Fitting a minibinder to a DUF1330 protein

One arginine stands apart at this site on the target, a bacterial DUF1330 domain-containing protein. It sits on a strand, while the rest of the site is helical, with a mix of charged, polar and greasy side chains. Facing it is an 88-residue minibinder. Every structure and binding change described here is a computer's prediction, not a laboratory observation.

The target: MAAYFICTMTIHDPDNYKNYTALTPETVARFGGKFLTRGDAVMTVEGPEFTERLVILEFPDRETALSWYHDADYQTASAFRRASSQGRMILQEGRDNKVNPDPKI

The starting binder: GIEEALEAFFEAAVRFVRAGDEAGFRRALERAARELIRGGYSPQDAEEEAQVVVQRNMRRDHPELYLTPLFIAALHLIQDFDYERLLQ

Folding the sequences together gives this model.
Amino acid sequence: MAAYFICTMTIHDPDNYKNYTALTPETVARFGGKFLTRGDAVMTVEGPEFTERLVILEFPDRETALSWYHDADYQTASAFRRASSQGRMILQEGRDNKVNPDPKI
Amino acid sequence: GIEEALEAFFEAAVRFVRAGDEAGFRRALERAARELIRGGYSPQDAEEEAQVVVQRNMRRDHPELYLTPLFIAALHLIQDFDYERLLQ
Repeated sequence: MAAYFICTMTIHDPDNYKNYTALTPETVARFGGKFLTRGDAVMTVEGPEFTERLVILEFPDRETALSWYHDADYQTASAFRRASSQGRMILQEGRDNKVNPDPKI
Repeated sequence: GIEEALEAFFEAAVRFVRAGDEAGFRRALERAARELIRGGYSPQDAEEEAQVVVQRNMRRDHPELYLTPLFIAALHLIQDFDYERLLQ
């Protein structure tokens, strides 16, 4: 079942961040991932304006997504991201609607 | 076609990283980008394919050039190229 990295960040050093963005497409492709978005403009439909960079990645499954995150070449690239931005990366598995009533919180 | 253009593009990347032939690399990048766009790649997919070709093939064939300063410069040139201009 597909899994999604949802990544948001504020970039304080765009020149250094550019090293990260140059290196990551190959790592994502090597694990069968896809950029569903890549810092595209975000429309705030409700609530306070969203001003961060937003990246959404799709991977074939959760285990593959984690293997990508832990890949040595990705981790080398990620040092540029960590040095040049603040944010988060969260991983969410997709769902099968047949087995997915809304779980109670 | 696409395969020939990508082969020439990678060869130009190697020359750029070894000897600094930036003009040759820029010409080969434009040719590869045109072939990819004509072949139906979106601007985003064309950039990704160019990045994959250079990074994967350099790591495989010329590991001593991988992640050097001119290699990184090549990746920035690929990232900065205006693929949308080629859509007309």

That arginine is the target's R38, initially paired with the binder's E47. The binder approaches mainly with its third and fourth helices and the loop between them. Each variant is built on the best design so far, the incumbent, and compared with it. Substitutions are always in the binder.

Q79Y leaves the design a much weaker predicted binder. Q79, on the fourth helix, rests against the target's T21 and A22, hydrogen bonding to T21 and the A22 backbone. With tyrosine there is no reliable model of the complex, perhaps because a rigid ring cannot reproduce the amide's fit.

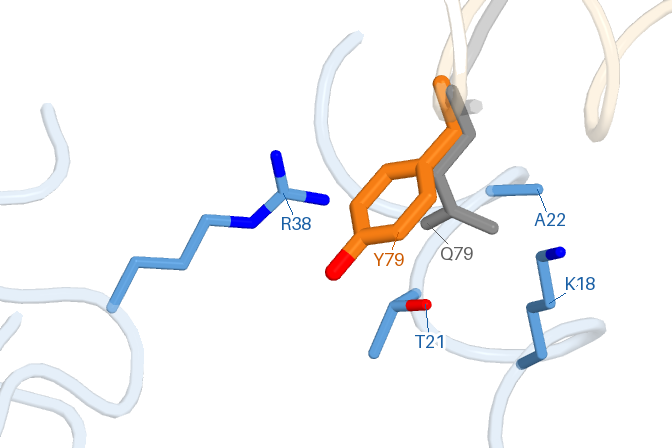
Q79Y near the target's K18, T21, A22 and R38, with the old side chain gray, the new one orange and target residues blue. These views use one predicted model apiece and draw its polar contacts as dashes; the discussion ignores those that don't recur across predictions.

The predicted affinity conferred by E48D/Q51L/V52I exceeds that of the incumbent. All three positions lie on the third helix and previously only grazed the target. D48 now forms a salt bridge with the target's R38, replacing the one from E47, and I52 settles against the target's E26 and A29. L51 makes only light contact. The binder's Q79 keeps its hydrogen bond to T21 but loses its packing there and its bond to the A22 backbone. The credit cannot be divided from this variant alone, and all three substitutions carry forward.

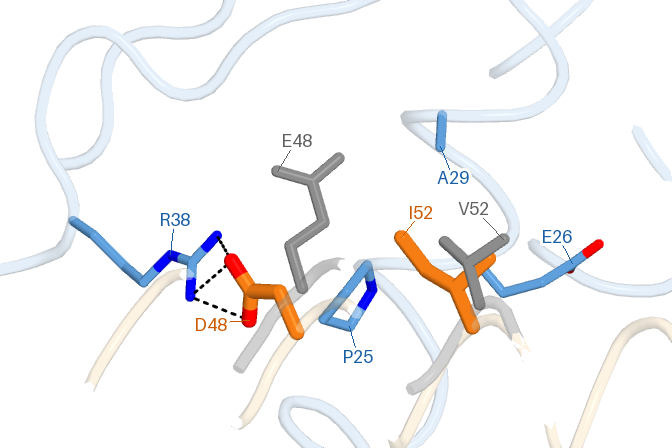
V52I and E48D with the target's P25, E26, A29 and R38.

Given Y66N, the variant is expected to fall far short of the incumbent in binding the target. Y66 sits in the loop and only brushes the target's D73, yet asparagine leaves the binding mode uncertain. The contacts do not explain this, though the ring may support the loop's shape.

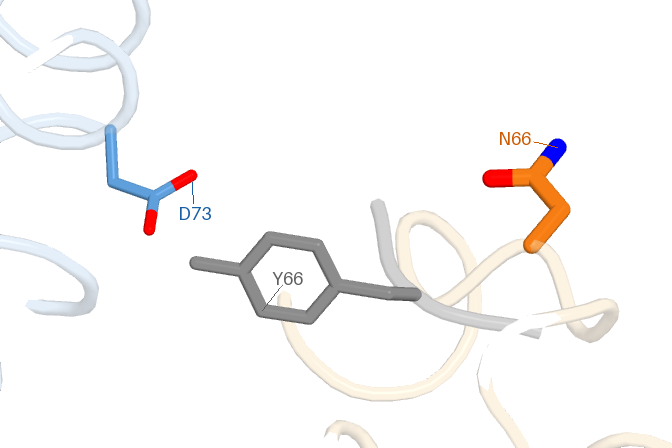
Y66N, laid onto the earlier design's pose, beside the target's D73.

Q79W makes the binder far weaker in the prediction. In the incumbent, this glutamine lies against the target's K18 and A22 and hydrogen bonds to T21. Tryptophan, like tyrosine, yields no dependable placement, suggesting that a large aromatic is a poor substitute for a slim polar side chain here.

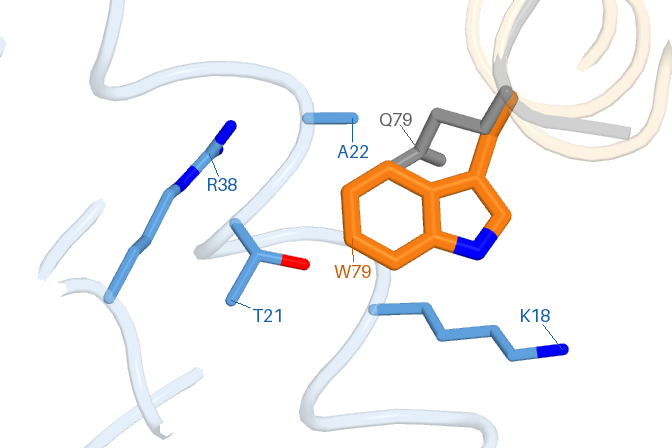
Q79W among the target's K18, T21, A22 and R38.

The computed affinity with L75F trails the incumbent's by a wide margin. L75, on the fourth helix, covers the target's A22 and L23, and with phenylalanine the complex cannot be modelled convincingly. Both side chains are hydrophobic, so the likely trouble is size or shape.

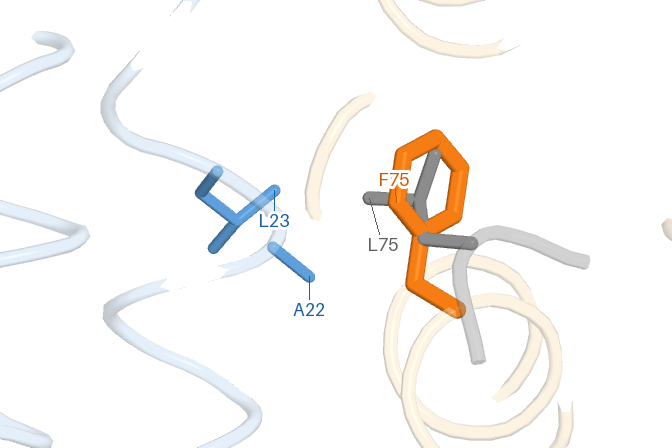
L75F opposite the target's A22 and L23.

With I52Q/R59Y/I72Q, the variant is expected to bind far less well than the incumbent. It replaces I52's nonpolar contact with the target's E26 and A29, and makes position 72, which skims the target's N19 and L23, polar too. It also removes the salt bridges from R59, on the third helix, to the target's E26 and D73. No trustworthy pose emerges, and any of these changes could be responsible.

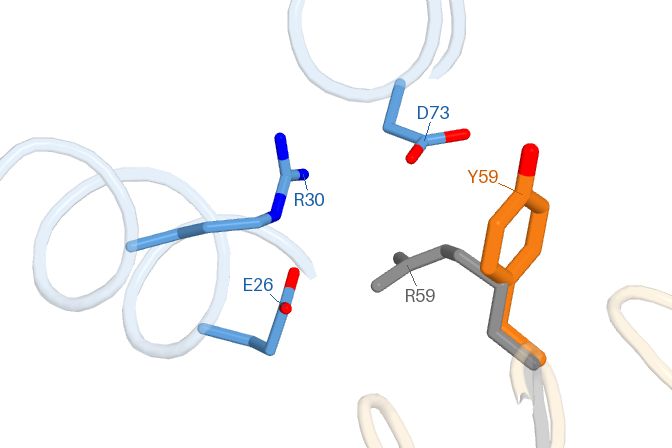
R59Y, laid onto the earlier design's pose, with the target's E26, R30 and D73.

L51F/L75N/H76N leaves a binder predicted to be much weaker. L51 is only lightly engaged, but L75 covers the target's A22 and L23, while H76 leans on the target's K18 and hydrogen bonds to N19. The variant has no well-defined position on the target. Shorter, polar asparagines may leave this stretch poorly covered, although the new ring could also contribute.

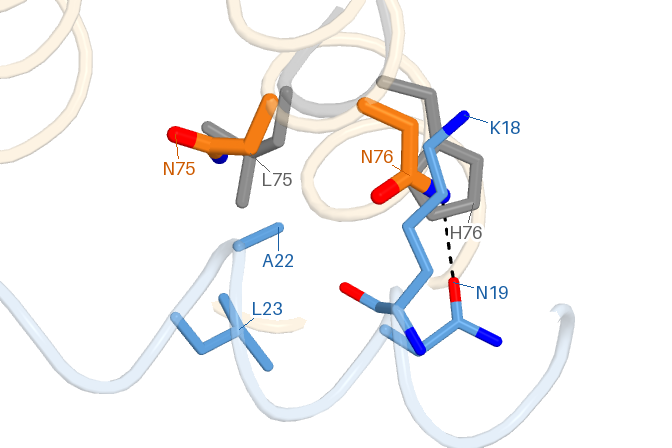
H76N and L75N facing the target's K18, N19, A22 and L23.

The modelled affinity conferred by Q55Y lies far below the incumbent's. Q55, on the third helix, hydrogen bonds to the backbone of the target's A22 and nestles against L23 and E26. Tyrosine gives no credible complex, plausibly because there is too little room for a ring so close to the target's helix.

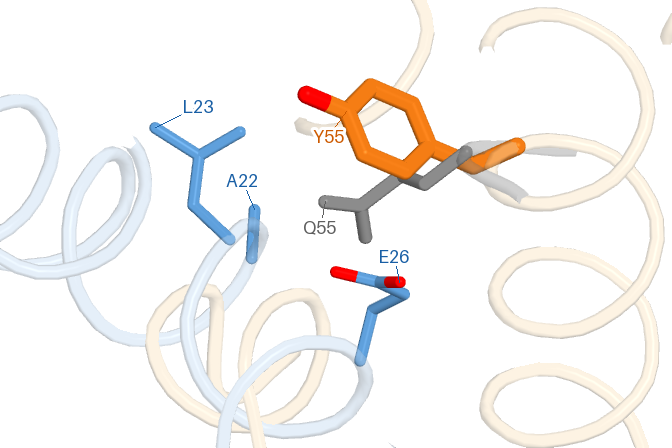
Q55Y, laid onto the earlier design's pose, near the target's A22, L23 and E26.

Given Q79P, binding is expected to fall well short of the incumbent's. Proline cannot make glutamine's side-chain hydrogen bond to the target's T21, and it has less reach toward K18 and A22. It may also distort the fourth helix. Where the binder would sit is unresolved.

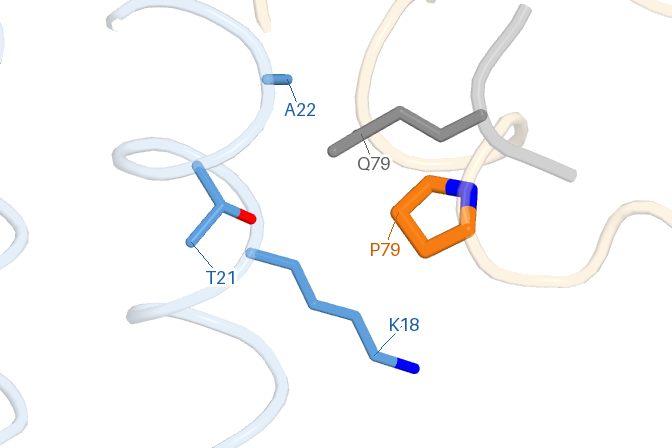
Q79P beside the target's K18, T21 and A22.

I52V leaves the design a weaker predicted binder. Valine still meets the target's E26 but no longer packs against A29. Because this reverses just one of the earlier three substitutions, it suggests that isoleucine's extra carbon supplied at least part of their gain.

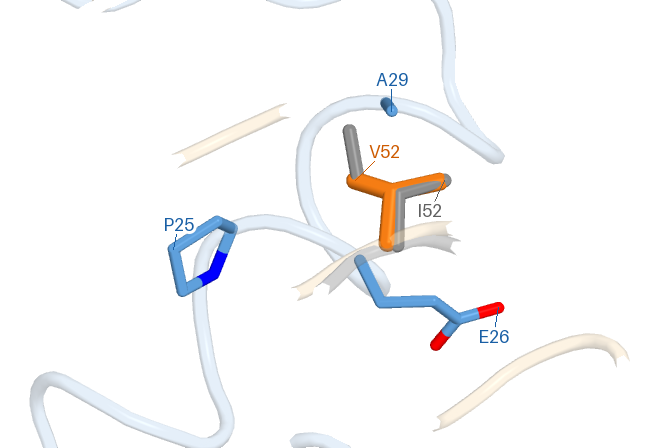
I52V against the target's P25, E26 and A29.

The affinity predicted for D48Y trails far behind the incumbent's. Tyrosine finds nonpolar contacts with the target's P25 and F35, but gives up aspartate's salt bridge to R38. The charge pair is apparently worth more than the added packing.

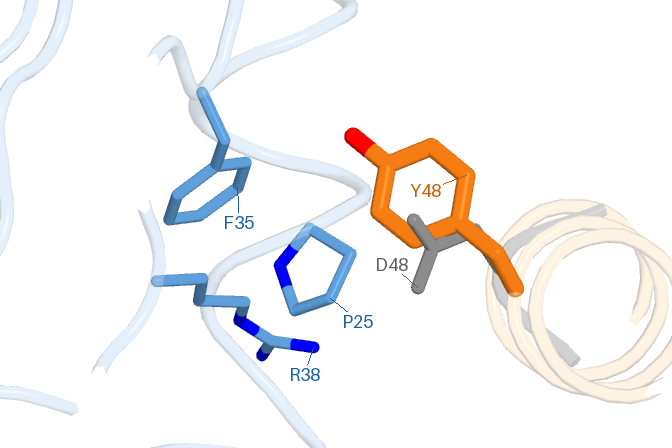
D48Y with the target's P25, F35 and R38.

Given Q44D/I52M/R59S, the variant is expected to bind much more weakly than the incumbent. Q44, on the third helix, had rested against the target's R38, I52 against E26 and A29, and R59 had paired with E26 and D73. No firm pose remains. An aspartate near R38 looks attractive on paper, but its effect cannot be separated from swapping isoleucine for flexible methionine and removing the arginine.

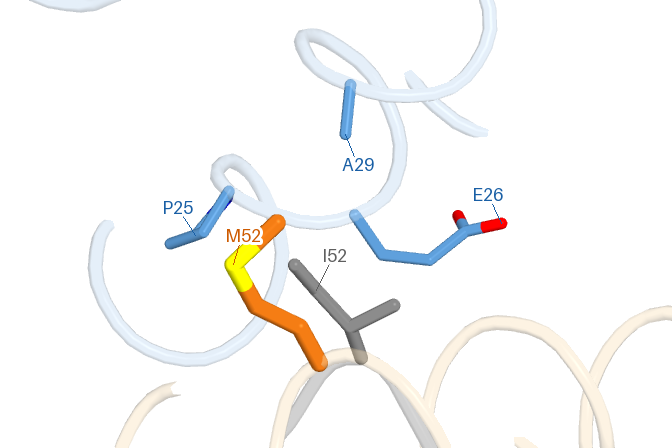
I52M near the target's P25, E26 and A29.

I72F makes the design a much stronger predicted binder. Isoleucine at this fourth-helix position hardly reached the target's N19 and L23, whereas phenylalanine packs against both and extends to the target's F80. The ring seems to fill an underused, largely hydrophobic space. Elsewhere, the binder's R56 now lies against the target's E26 and forms a salt bridge with it. This variant becomes the incumbent.

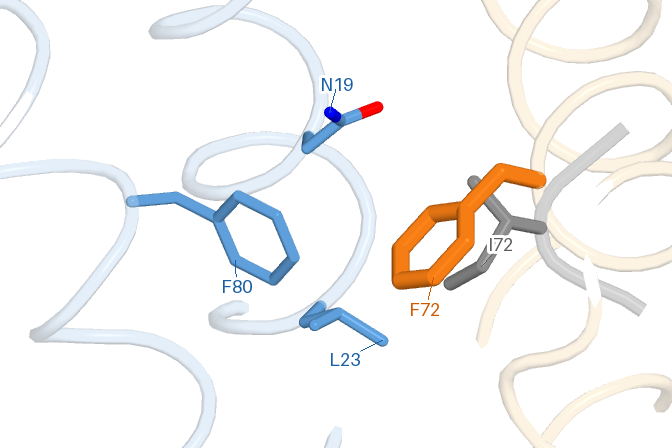
I72F with the target's N19, L23 and F80.

The computed affinity conferred by Q55F/L67H/F72L is far below the incumbent's. Q55, the loop residue L67 and F72 all touch the target's L23, so this variant alters that leucine's surroundings from several sides, and no convincing complex results. Crowding at 55, polarity at 67 and lost reach at 72 are all possible causes.

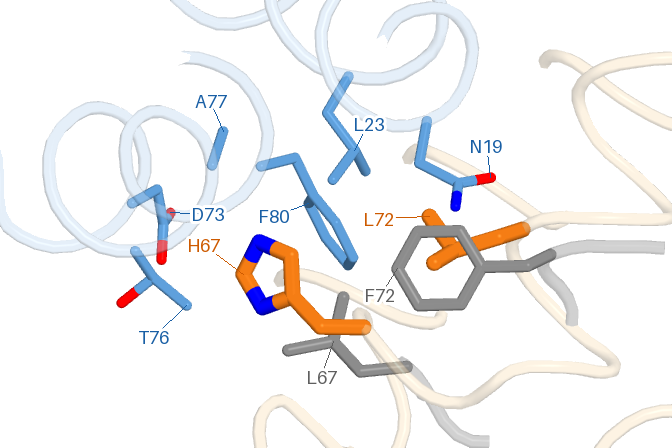
F72L and L67H with the target's N19, L23, D73, T76, A77 and F80.

With R59F/F72M/Q79E, the variant is expected to fall far short of the incumbent. Losing R59 relieves a like-charge approach to the target's R30 but sacrifices the salt bridge to D73. The variant also gives up the ring against the target's N19, L23 and F80, and puts a charge beside T21. Its placement is uncertain, and the blame cannot be assigned.

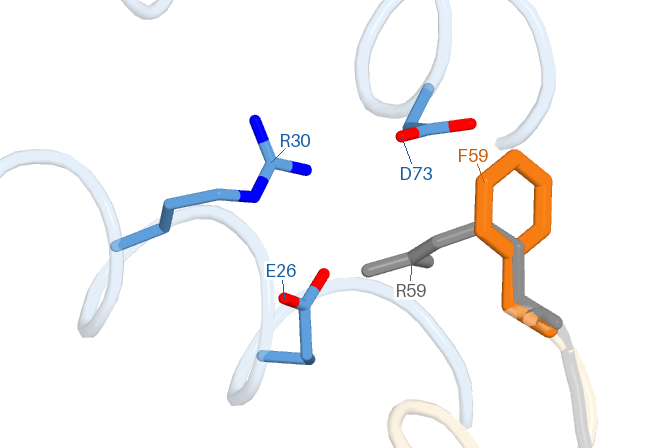
R59F, laid onto the earlier design's pose, near the target's E26, R30 and D73.

R56L leaves the binder much weaker by prediction. R56, on the third helix, offers the target's E26 both packing and an opposite charge. Leucine could supply only the packing, and the model settles on no reliable arrangement.

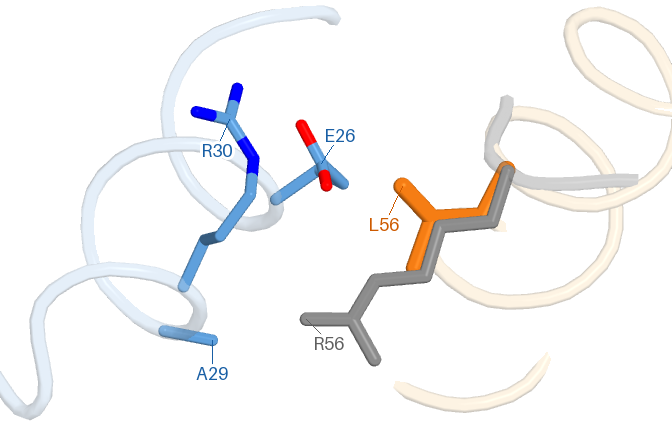
R56L beside the target's E26, A29 and R30.

The modelled affinity with R56W also trails the incumbent's badly. Tryptophan has ample surface but no charge to pair with the target's E26, and again the pose is in doubt. Together, these two variants suggest that this spot suits a flexible, charged side chain better than a hydrophobic one.

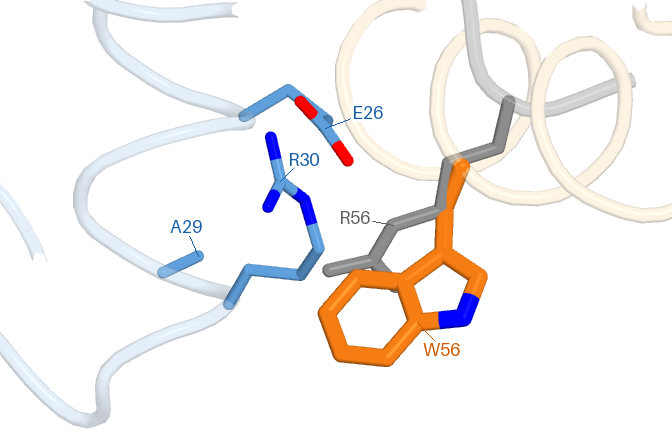
R56W beside the target's E26, A29 and R30.

Given Q55V, the variant is expected to surpass the incumbent in binding the target. Valine gives up the hydrogen bond to the target's A22 backbone while staying against L23 and E26. The binder's I52 gains contact with the target's P25, and its F71 with L23, although Q44 leaves R38 and R56 loses its salt bridge to E26. A compact side chain may let the surfaces sit more snugly, which would also fit the result with tyrosine. Q55V is carried forward.

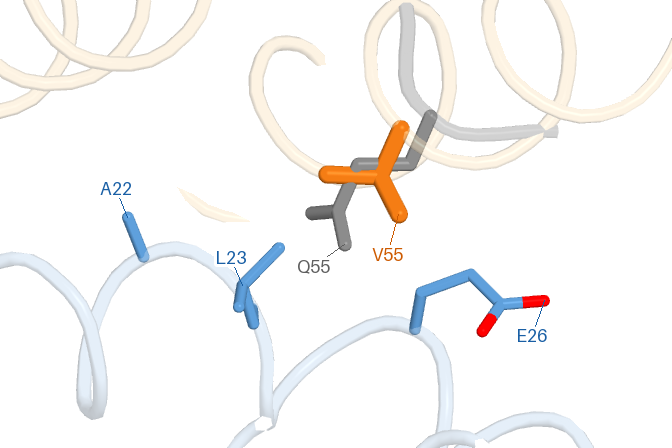
Q55V against the target's A22, L23 and E26.

Q79E leaves a far weaker predicted binder. Glutamate keeps the hydrogen bond to the target's T21 and the packing on A22, and is modelled with a hydrogen bond to the A22 backbone. However, it loses both the packing against K18 and the bond to that residue's backbone. A charged glutamate cannot donate a hydrogen bond as glutamine does, and it costs more to bury. Along with the aromatic and proline variants, this points to a need for both glutamine's shape and its neutral amide.

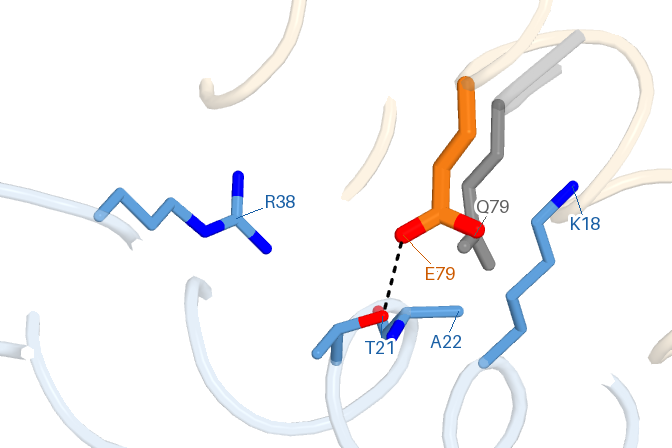
Q79E among the target's K18, T21, A22 and R38.

The best design overall carries E48D/Q51L/V52I/Q55V/I72F. It is predicted to bind far better than the starting design, with a confidently modelled interface.

Its sequence: GIEEALEAFFEAAVRFVRAGDEAGFRRALERAARELIRGGYSPQDAEDEALIVVVRNMRRDHPELYLTPLFFAALHLIQDFDYERLLQ

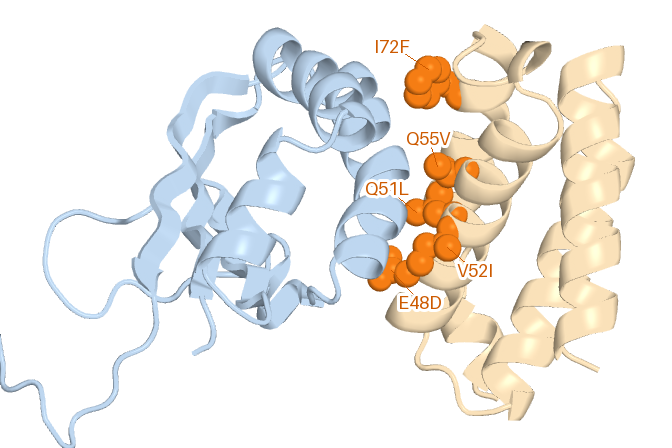
The whole final complex, with the target pale blue, the binder pale orange and the side chains that differ from the start as orange spheres.

The predictions favor a closely fitted hydrophobic center around the target's A22, L23 and P25. On the binder, that means phenylalanine at 72 reaching the target's F80, compact valine at 55, isoleucine at 52 and leucine at 75, supported by L51, L67 and F71. Around this center they favor matched polar groups: the binder's D48 for the target's R38, R59 for E26 and D73, H76 for N19, D80 for K18, and neutral Q79 for T21 and the K18 backbone. The roles of R59, H76 and D80 rest mainly on modelled contacts, since none was changed alone.

The same predictions argue against aromatic rings at binder positions 48, 55, 56, 75 and 79, against shortening I52, and against a charge or proline at 79. Y66 and R56 are also best kept, even though neither is a main contact in the final model. Extra bulk is favored where a side chain has space to reach into, as at 52 and 72, and disfavored where it displaces a polar partner or crowds an already close fit.